The target was a DUF192 domain-containing protein from Gammaproteobacteria.

Target sequence: MKWLTAGVCGVALLWLAGCTGQERIEIRVDGARATVELARTPEQRARGLMQRYQLDEGEGMLLVYPRPQTISLWMKDVPIPLDAAFFDEQGALVNIRSMIPDGGKRVYYSQAPALYALEMKQGWFARQGIGVGARLHLPRVIRAQ

Starting minibinder sequence: MNFEDQYAELVAALASDDPEARRIALEQKDLYARQLRQMKEDGVITPEQLQLKLNQIRIAAEAYQ

A model of the two together, with the target as the first chain:
């Protein structure tokens, strides 16, 4: 079977092979900048950083949810260690979890309802001094599907 | 990766017309069931939600038996 994932074909003309061109944006957490892929659909959130064997410093993924909820992440088929920061619908940091490639043996949770999960290379938040009181800033209104 | 969205993909794959997708999903279903039970123990889902999700896995896995 040679079908691409059945995602909706985007209108990004540079990526005409179906919905393979995942949108990338610049975000800030307090004063720290990151360039992230957006995961706004169920398929994008399910795929996450699966089978990604490298990330550059300051690159990652922003998972966007349709409503505030306890976010549950796991590391099935994710080969590099990641940290995940959870943010509520106002962009306030809820908590950060260090996640290891364990084949999906653990599930990592937001400690309160969150609307966003930001996955970055392990240690990135600490290196930027990001902790209690941090706030996510998006370049525009971004909604999940 | 978001667990709930991957769970939804597992259930769809179990019920899929694609035999390879079904085979892979059958190999993985017990891992998802184990995590659902852990999520109930952790208080993230209720016992009723656990039972519904475990039933979804069972019914989907039996669709091609």
């Amino acid at each position: 079977m040679k079908w691409l994932t059945a995602g909706v074909c985007g209108v990004a003309l540079l990526w005409l092979a179906g919905c393979t061109g995942q949108e990338r944006i610049e975000i800030r957490v307090d004063g720290a900048r990151a360039t992230v892929e957006l995961a706004r659909t169920p398929e994008q959130r399910a795929r996450g950083l699966m089978q990604r064997y490298q990330l550059d410093e300051g690159e990652g993924m922003l998972l966007v949810y349709p409503r505030p909820q306890t976010i549950s992440l796991w590391m099935k088929d994710v080969p590099i260690p990641l940290d995940a920061a959870f943010f509520d619908e106002q962009g306030a940091l809820v908590n950060i979890r260090s996640m290891i490639p364990d084949g999906g043996k653990r599930v990592y949770y937001s400690q309160a309802p969150a609307l966003y999960a930001l996955e970055m290379k392990q240690g990135w938040f600490a290196r930027q001094g990001i902790g209690v009181g941090a706030r996510l800033h998006l370049p525009r209104v971004i909604r999940a599907q | 990766m978001n667990f709930e969205d991957q769970y939804a993909e597992l259930v769809a794959a179990l019920a899929s017309d694609d035999p390879e997708a079904r085979r892979i999903a059958l190999e993985q279903k017990d891992l998802y069931a184990r995590q659902l039970r852990q999520m109930k123990e952790d208080g993230v889902i209720t016992p009723e939600q656990l039972q519904l999700k475990l039933n979804q896995i069972r019914i989907a896995a039996e669709a091609y038996q």

None of these binders was made or assayed; all structures and effects on binding are predictions.

## Mutant 1: positions 9 and 32

The binder replacements Glu9Gln and Tyr32Leu were predicted to weaken binding greatly. In the parent sequence, Glu9 in the first helix only grazed the target's Glu43 and Ala46, while Tyr32 in the second helix lay against the target's Trp74. The mutant could not be placed on the target with confidence. Losing an aromatic partner for the tryptophan was a plausible cause, although the replacements were not separated.

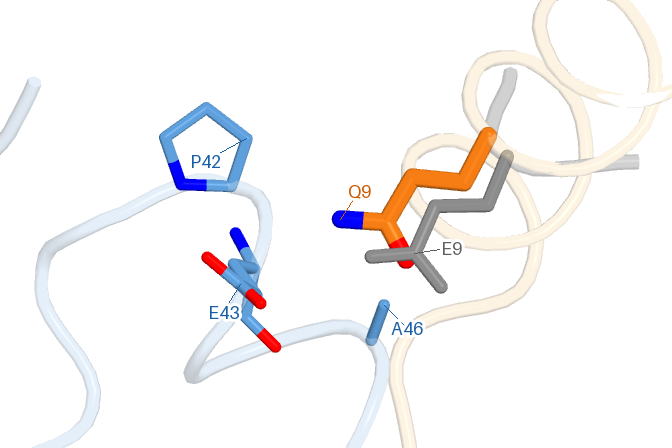
Glu9Gln near target Pro42, Glu43 and Ala46, with the old side chain in gray, the new one in orange and target residues in blue. Dashes in these pictures mark polar contacts in a single prediction; a bond that most other predictions lack is treated as absent in the text.

## Mutant 2: positions 1 and 5

Met1Ala with Asp5Ile was expected to give a much weaker binder. The N-terminal Met1 had nestled among the target's Ala46, Arg47, Met50, Trp74, Lys76 and Val78, and Asp5 had formed a salt bridge with target Arg45. No reliable binding arrangement emerged. Alanine lacks the reach of methionine and isoleucine carries no charge, so either replacement could have contributed.

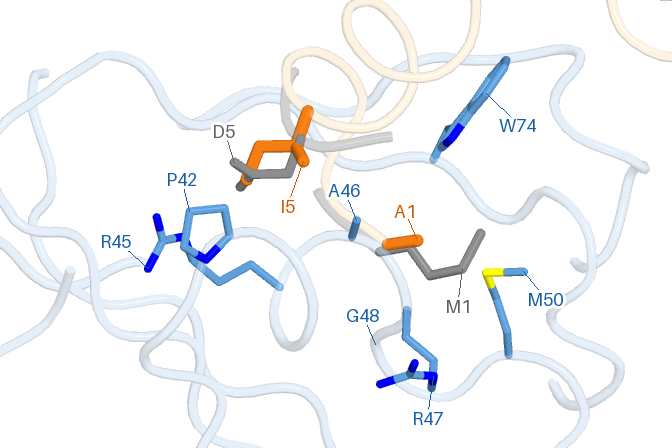
Met1Ala and Asp5Ile, with target residues including Arg45, Met50 and Trp74.

## Mutant 3: positions 38 and 42

Together, Gln38Ile and Asp42Asn were predicted to destabilize the complex. Both sat in the binder's second helix near the target's Tyr109, which Gln38 brushed and Asp42 engaged through packing and a hydrogen bond. Ile38 made no lasting contact and Asn42 only skimmed the ring, although binder Gln6 gained a hydrogen bond to the backbone of target Ala46. A neutral amide may have been a poorer acceptor for the tyrosine hydroxyl than a carboxylate.

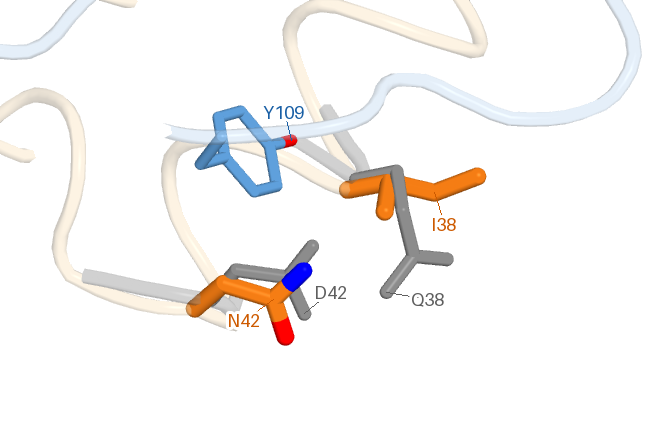
Asp42Asn and Gln38Ile beside target Tyr109.

## Mutant 4: positions 9 and 32

Glu9Lys and Tyr32Asp were predicted to weaken binding sharply. Lys9 packed against the target's Glu43 and Ala46 and formed a salt bridge with the glutamate, but Asp32 scarcely reached target Trp74. Binder Gln6 also lost its hydrogen bond to that tryptophan, and binder Met1 lost touch with target Val78. The new charge pair apparently could not offset poorer packing around Trp74.

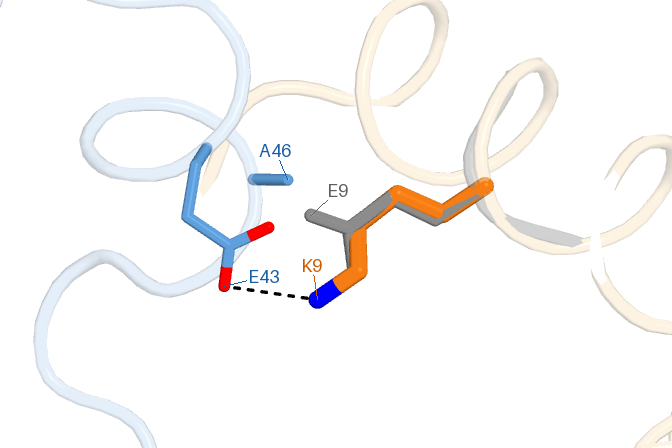
Glu9Lys with target Glu43 and Ala46.

## Mutant 5: positions 2 and 6

The mutant carrying Asn2Asp and Gln6Ser was expected to be a stronger binder. Asp2, in the N-terminal loop, kept the asparagine's backbone hydrogen bond with target Arg45, its hydrogen bond to target Tyr65 and its packing on both. Its negative charge may have suited the nearby arginine. Ser6 preserved the hydrogen bond to target Trp74 and traded packing on target Ala46 for a hydrogen bond to that residue's backbone.

Elsewhere, binder Phe3 and Gln35 gained packing on target Val107 and Lys105, respectively, while binder Met1 lost contact with target Arg47 and Lys76. Neither replacement could be credited alone, and both entered the parent sequence.

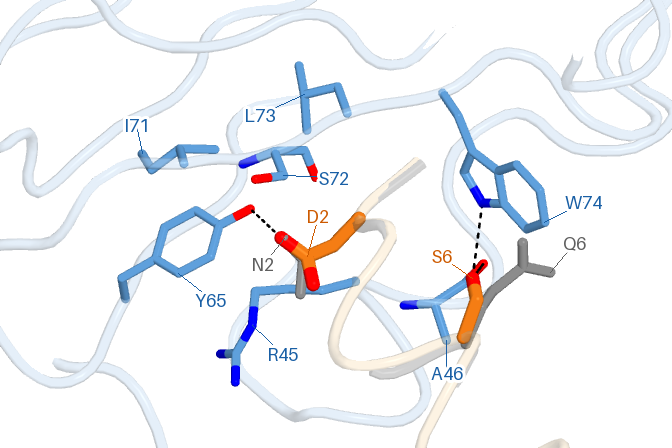
Asn2Asp and Gln6Ser, with target residues including Arg45, Ala46, Tyr65 and Trp74.

## Mutant 6: positions 1 and 2

Introducing Met1Phe and Asp2Trp was predicted to destabilize the complex severely. The original pair had held the binder's N-terminus through close packing and backbone hydrogen bonds to the target's Trp74, Glu119 and Arg45. The mutant's placement was uncertain. Adjacent bulky rings may have been too much for this closely fitted segment.

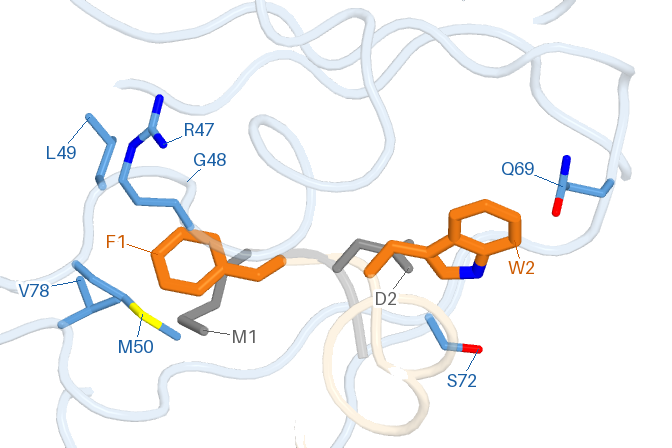
Met1Phe and Asp2Trp, with target residues including Arg47, Met50, Ser72 and Val78.

## Mutant 7: positions 1 and 44

Met1Gln with Val44Ile was predicted to leave binding about the same. Gln1 kept the backbone hydrogen bonds and the packing on target Trp74 and Val78. It gave up packing on target Ala46 and Met50 but hydrogen-bonded to the backbone of target Ala46, Lys76 and Asp77, perhaps an even exchange. Ile44, in the loop after the second helix, rested on target Tyr109 as valine had. The parent sequence was retained.

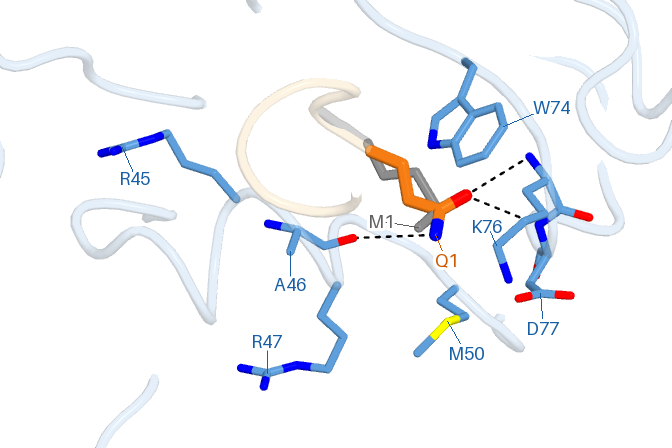
Met1Gln, with target residues including Ala46, Trp74, Lys76 and Asp77.

## Mutant 8: positions 2 and 42

A much weaker binder was expected from Asp2Tyr and Asp42Met. The aspartates had hydrogen-bonded to the target's Tyr65 and Tyr109, respectively, and without them no dependable complex was modelled. Both replacements put a larger, uncharged side chain where a compact acceptor had met a tyrosine, so the loss could have arisen at either site.

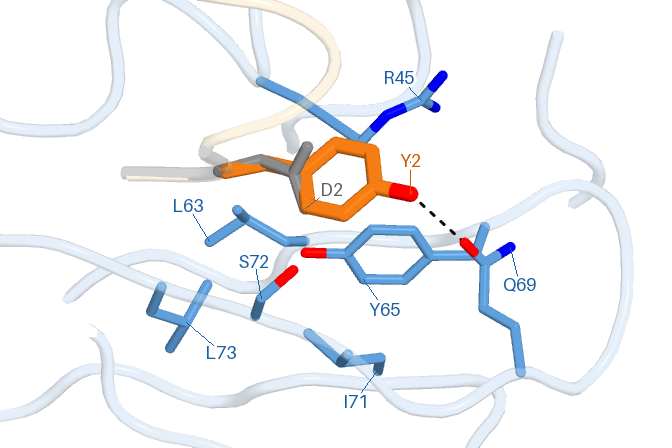
Asp2Tyr, with target residues including Arg45, Leu63 and Tyr65.

## Mutant 9: positions 4 and 28

Glu4Asn and Gln28Asp were predicted to strengthen binding. In the second helix, Gln28 had packed against the target's Lys76, and Asp28 formed a salt bridge with it. Position 4 went from no persistent contact to a glancing one with target Ser72. The charge pair was the likelier explanation, though it was not isolated. Both replacements were carried into the parent sequence.

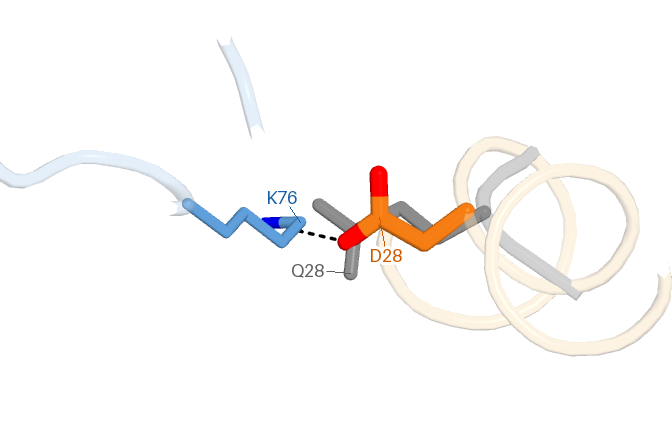
Gln28Asp beside target Lys76.

## Mutant 10: positions 5 and 44

With Asp5Ser and Val44Ile, predicted binding was essentially unchanged. Ser5 still packed against the target's Pro42, Arg45 and Ala46 but lacked the salt bridge to Arg45, and binder Ser6 lost its hydrogen bond to the Ala46 backbone. Ile44 again lay on target Tyr109. The salt bridge thus appeared dispensable, at least with a small polar residue in its place. Neither replacement was kept.

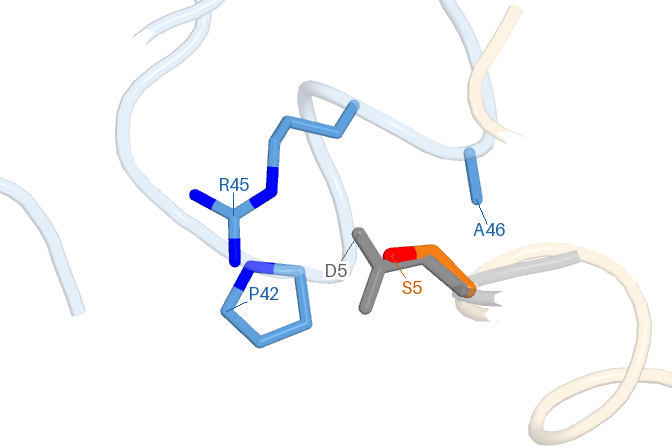
Asp5Ser with target Pro42, Arg45 and Ala46.

## Mutant 11: positions 3 and 6

The combination of Phe3Val and Ser6Ala was predicted to weaken binding substantially. At the start of the first helix, Val3 kept the phenylalanine's contacts with target Ser72, Trp74 and Val107 and added target Leu73. Ala6 still touched Trp74 but had no hydroxyl to bond with it or with the target's Ala46 backbone. Other packing shifted in both directions. The lost hydrogen bonds, the smaller surface at position 3, or both could have been responsible.

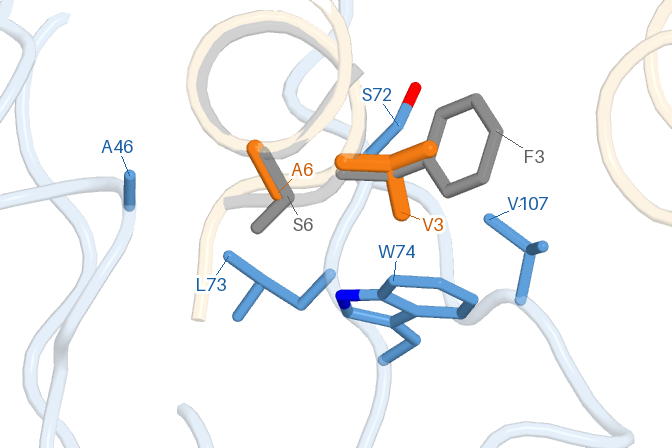
Phe3Val and Ser6Ala with target Ala46, Ser72, Leu73, Trp74 and Val107.

## Mutant 12: positions 40 and 55

Lys40Glu and Asn55Asp were predicted to have little effect on the complex's stability. These positions, in the second and third helices, made no sustained target contact before or after, which probably explained their tolerance of negative charge. Binder Asp28 gained some packing on target Lys76, but the parent sequence stayed as it was.

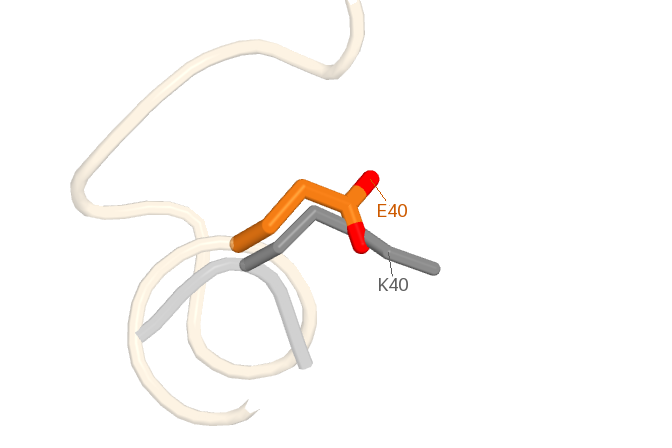
Lys40Glu, with no target residue near enough to be drawn.

## Mutant 13: positions 1 and 32

Met1Tyr paired with Tyr32Arg was expected to make a far weaker binder. Tyr1 kept the methionine's contacts, extended to target Arg47, Gly48 and Lys76, and hydrogen-bonded to the Lys76 backbone. Tyr32 had by then been packing on both target Trp74 and Lys76, whereas Arg32 reached only the tryptophan. Binder Ser6 lost its packing on Trp74 and its hydrogen bond to target Ala46. Crowding at the N-terminus or a positive charge near Lys76 may have outweighed the added contacts.

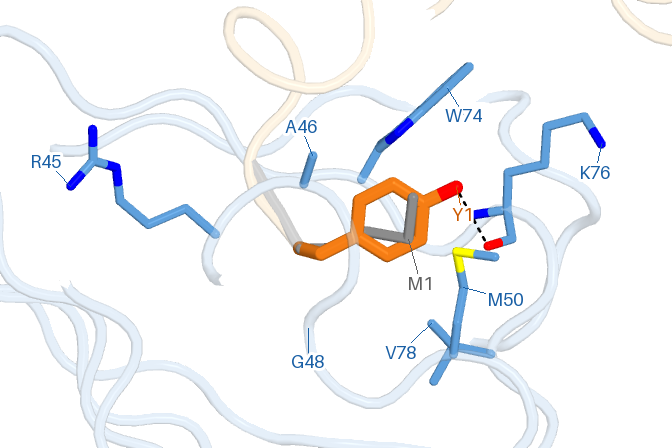
Met1Tyr, with target residues including Gly48, Met50, Trp74 and Lys76.

## Mutant 14: positions 24 and 59

No appreciable change in binding was predicted for Ile24Lys and Ile59Glu. Neither the isoleucines, in the second and third helices, nor their charged successors steadily touched the target. Binder Asp28 again added packing on target Lys76, without evident benefit, and the replacements were not adopted.

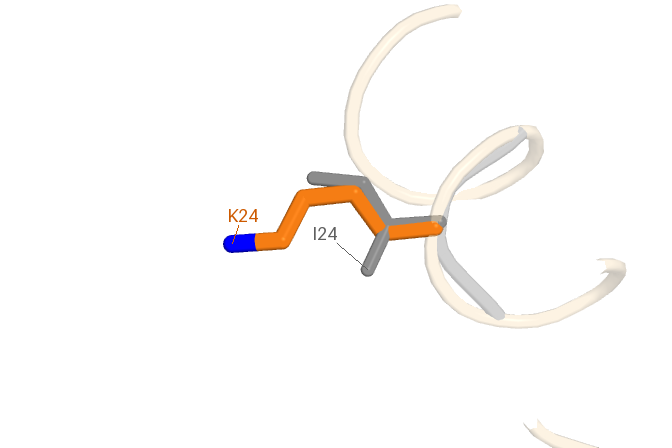
Ile24Lys, with no target residue within drawing range.

## Mutant 15: positions 9 and 34

The Glu9Leu and Arg34Glu mutant was expected to bind about as well as the parent sequence, which was kept. Leu9 packed on target Glu43 as well as Ala46, while position 34 remained out of contact. Binder Gln35 lost its hydrogen bond to the backbone of target Lys105. This tolerance at position 9 suggested that the Tyr32 replacements had driven the losses in mutants 1 and 4.

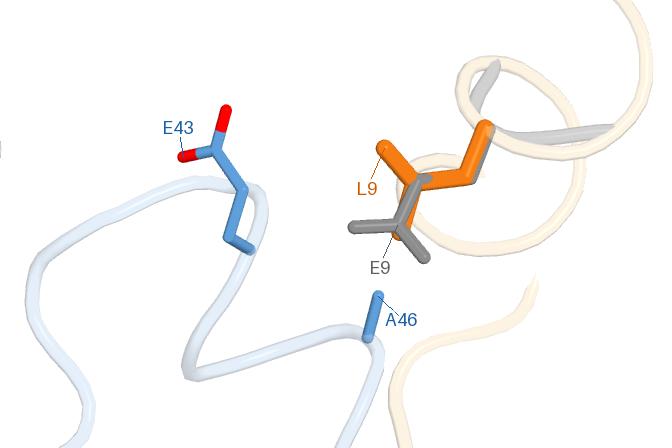
Glu9Leu with target Glu43 and Ala46.

## Mutant 16: positions 3 and 34

Phe3Leu and Arg34Asn were predicted to destabilize the complex markedly. Leu3 retained the backbone hydrogen bond with target Ser72 and the packing on target Ser72, Trp74 and Val107, and neither residue at position 34 engaged the target. The contacts did not explain the result. Since position 34 had tolerated glutamate and Phe3Val had also accompanied a large predicted loss, the aromatic ring itself probably mattered.

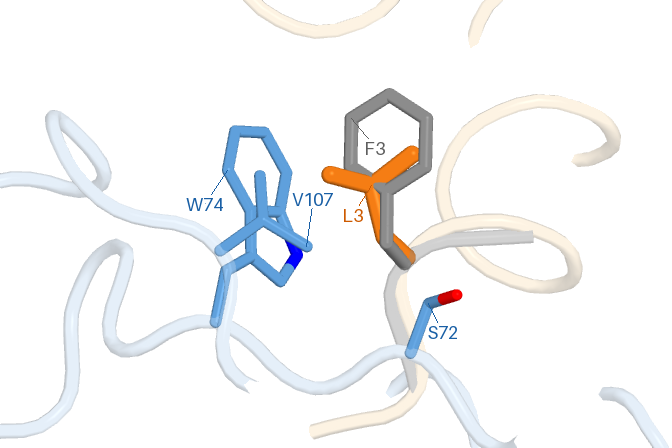
Phe3Leu with target Ser72, Trp74 and Val107.

## Mutant 17: positions 1 and 44

Met1Gln combined with Val44Thr was predicted to weaken binding. Gln1 again exchanged packing on target Ala46 and Met50 for hydrogen bonds to the target backbone, this time also losing target Val78 while touching Lys76. Thr44 still met target Tyr109, and binder Phe3 lost contact with target Val107. Comparison with mutant 7 suggested that a polar threonine suited the tyrosine ring less well than isoleucine, although the parent sequences differed.

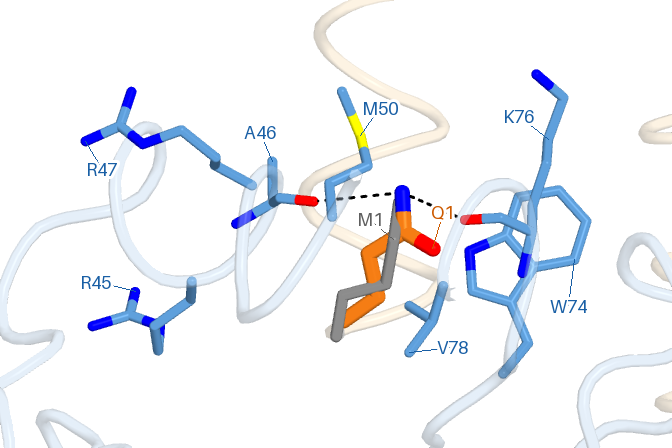
Met1Gln, with target residues including Ala46, Trp74, Lys76 and Val78.

## Mutant 18: positions 32 and 42

Tyr32Arg and Asp42Glu were expected to yield a much weaker binder. Arg32 again touched target Trp74 but not Lys76, and the longer Glu42 kept the hydrogen bond to target Tyr109 without packing on it. Binder Leu31 left Trp74, binder Ser6 lost its bond to the target's Ala46 backbone, and binder Met1 shifted from target Val78 toward Arg47 and Lys76. As in earlier mutants, removing Tyr32 appeared to disturb the fit around the tryptophan, though Glu42 may have contributed.

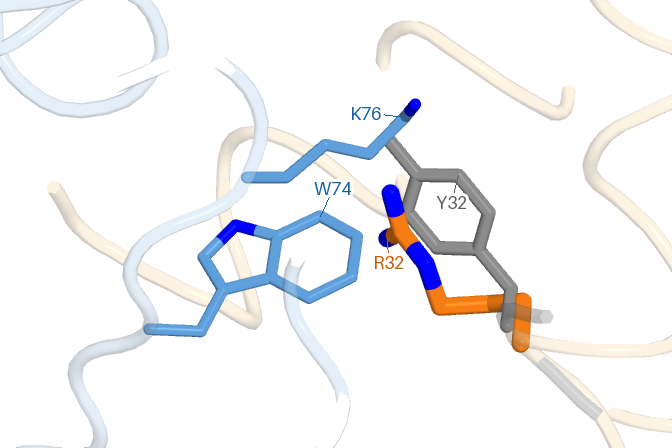
Tyr32Arg with target Trp74 and Lys76.

## The resulting design

The best design was mutant 9, carrying Asn2Asp, Glu4Asn, Gln6Ser and Gln28Asp. Its interface was modelled with confidence, and it was expected to be a far stronger binder than the starting sequence.

Final sequence: MDFNDSYAELVAALASDDPEARRIALEDKDLYARQLRQMKEDGVITPEQLQLKLNQIRIAAEAYQ

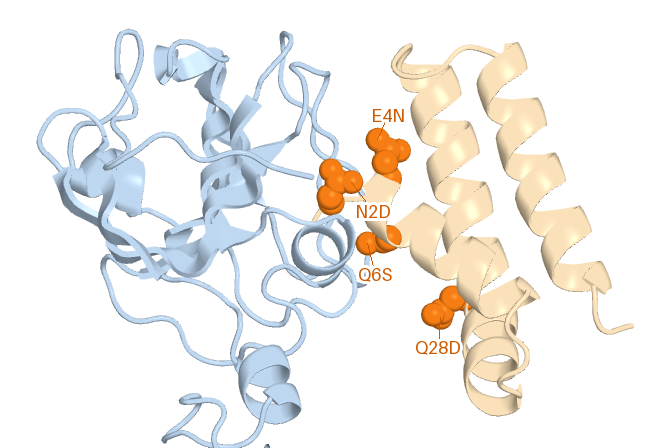
The whole final complex, with the target in pale blue, the binder in pale orange and side chains that differ from the start as orange spheres.

## What the predictions favored

The interface centered on target Trp74, surrounded by binder Met1, Phe3, Ser6, Leu31, Tyr32 and Gln35. The predictions favored keeping the aromatic side chains at binder positions 3 and 32, since every mutant lacking either fared much worse, though always alongside another replacement. They also favored a long, flexible residue at position 1, a compact hydrogen-bond acceptor at position 2 for target Tyr65, serine at position 6 and aspartate at position 28 opposite target Lys76. Binder Leu31, Gln35 and Met39 contacted the target but were never varied.

At target Tyr109, the preferred binder residues were aspartate at position 42 and valine or isoleucine at position 44. Position 5 tolerated serine, position 9 tolerated leucine, and positions 24, 34, 40, 55 and 59 accepted new charges without a predicted gain. The predictions argued against alanine at positions 1 and 6, aromatic residues at positions 1 and 2, and threonine at position 44, and against pursuing extra contacts at the expense of the fit around target Trp74.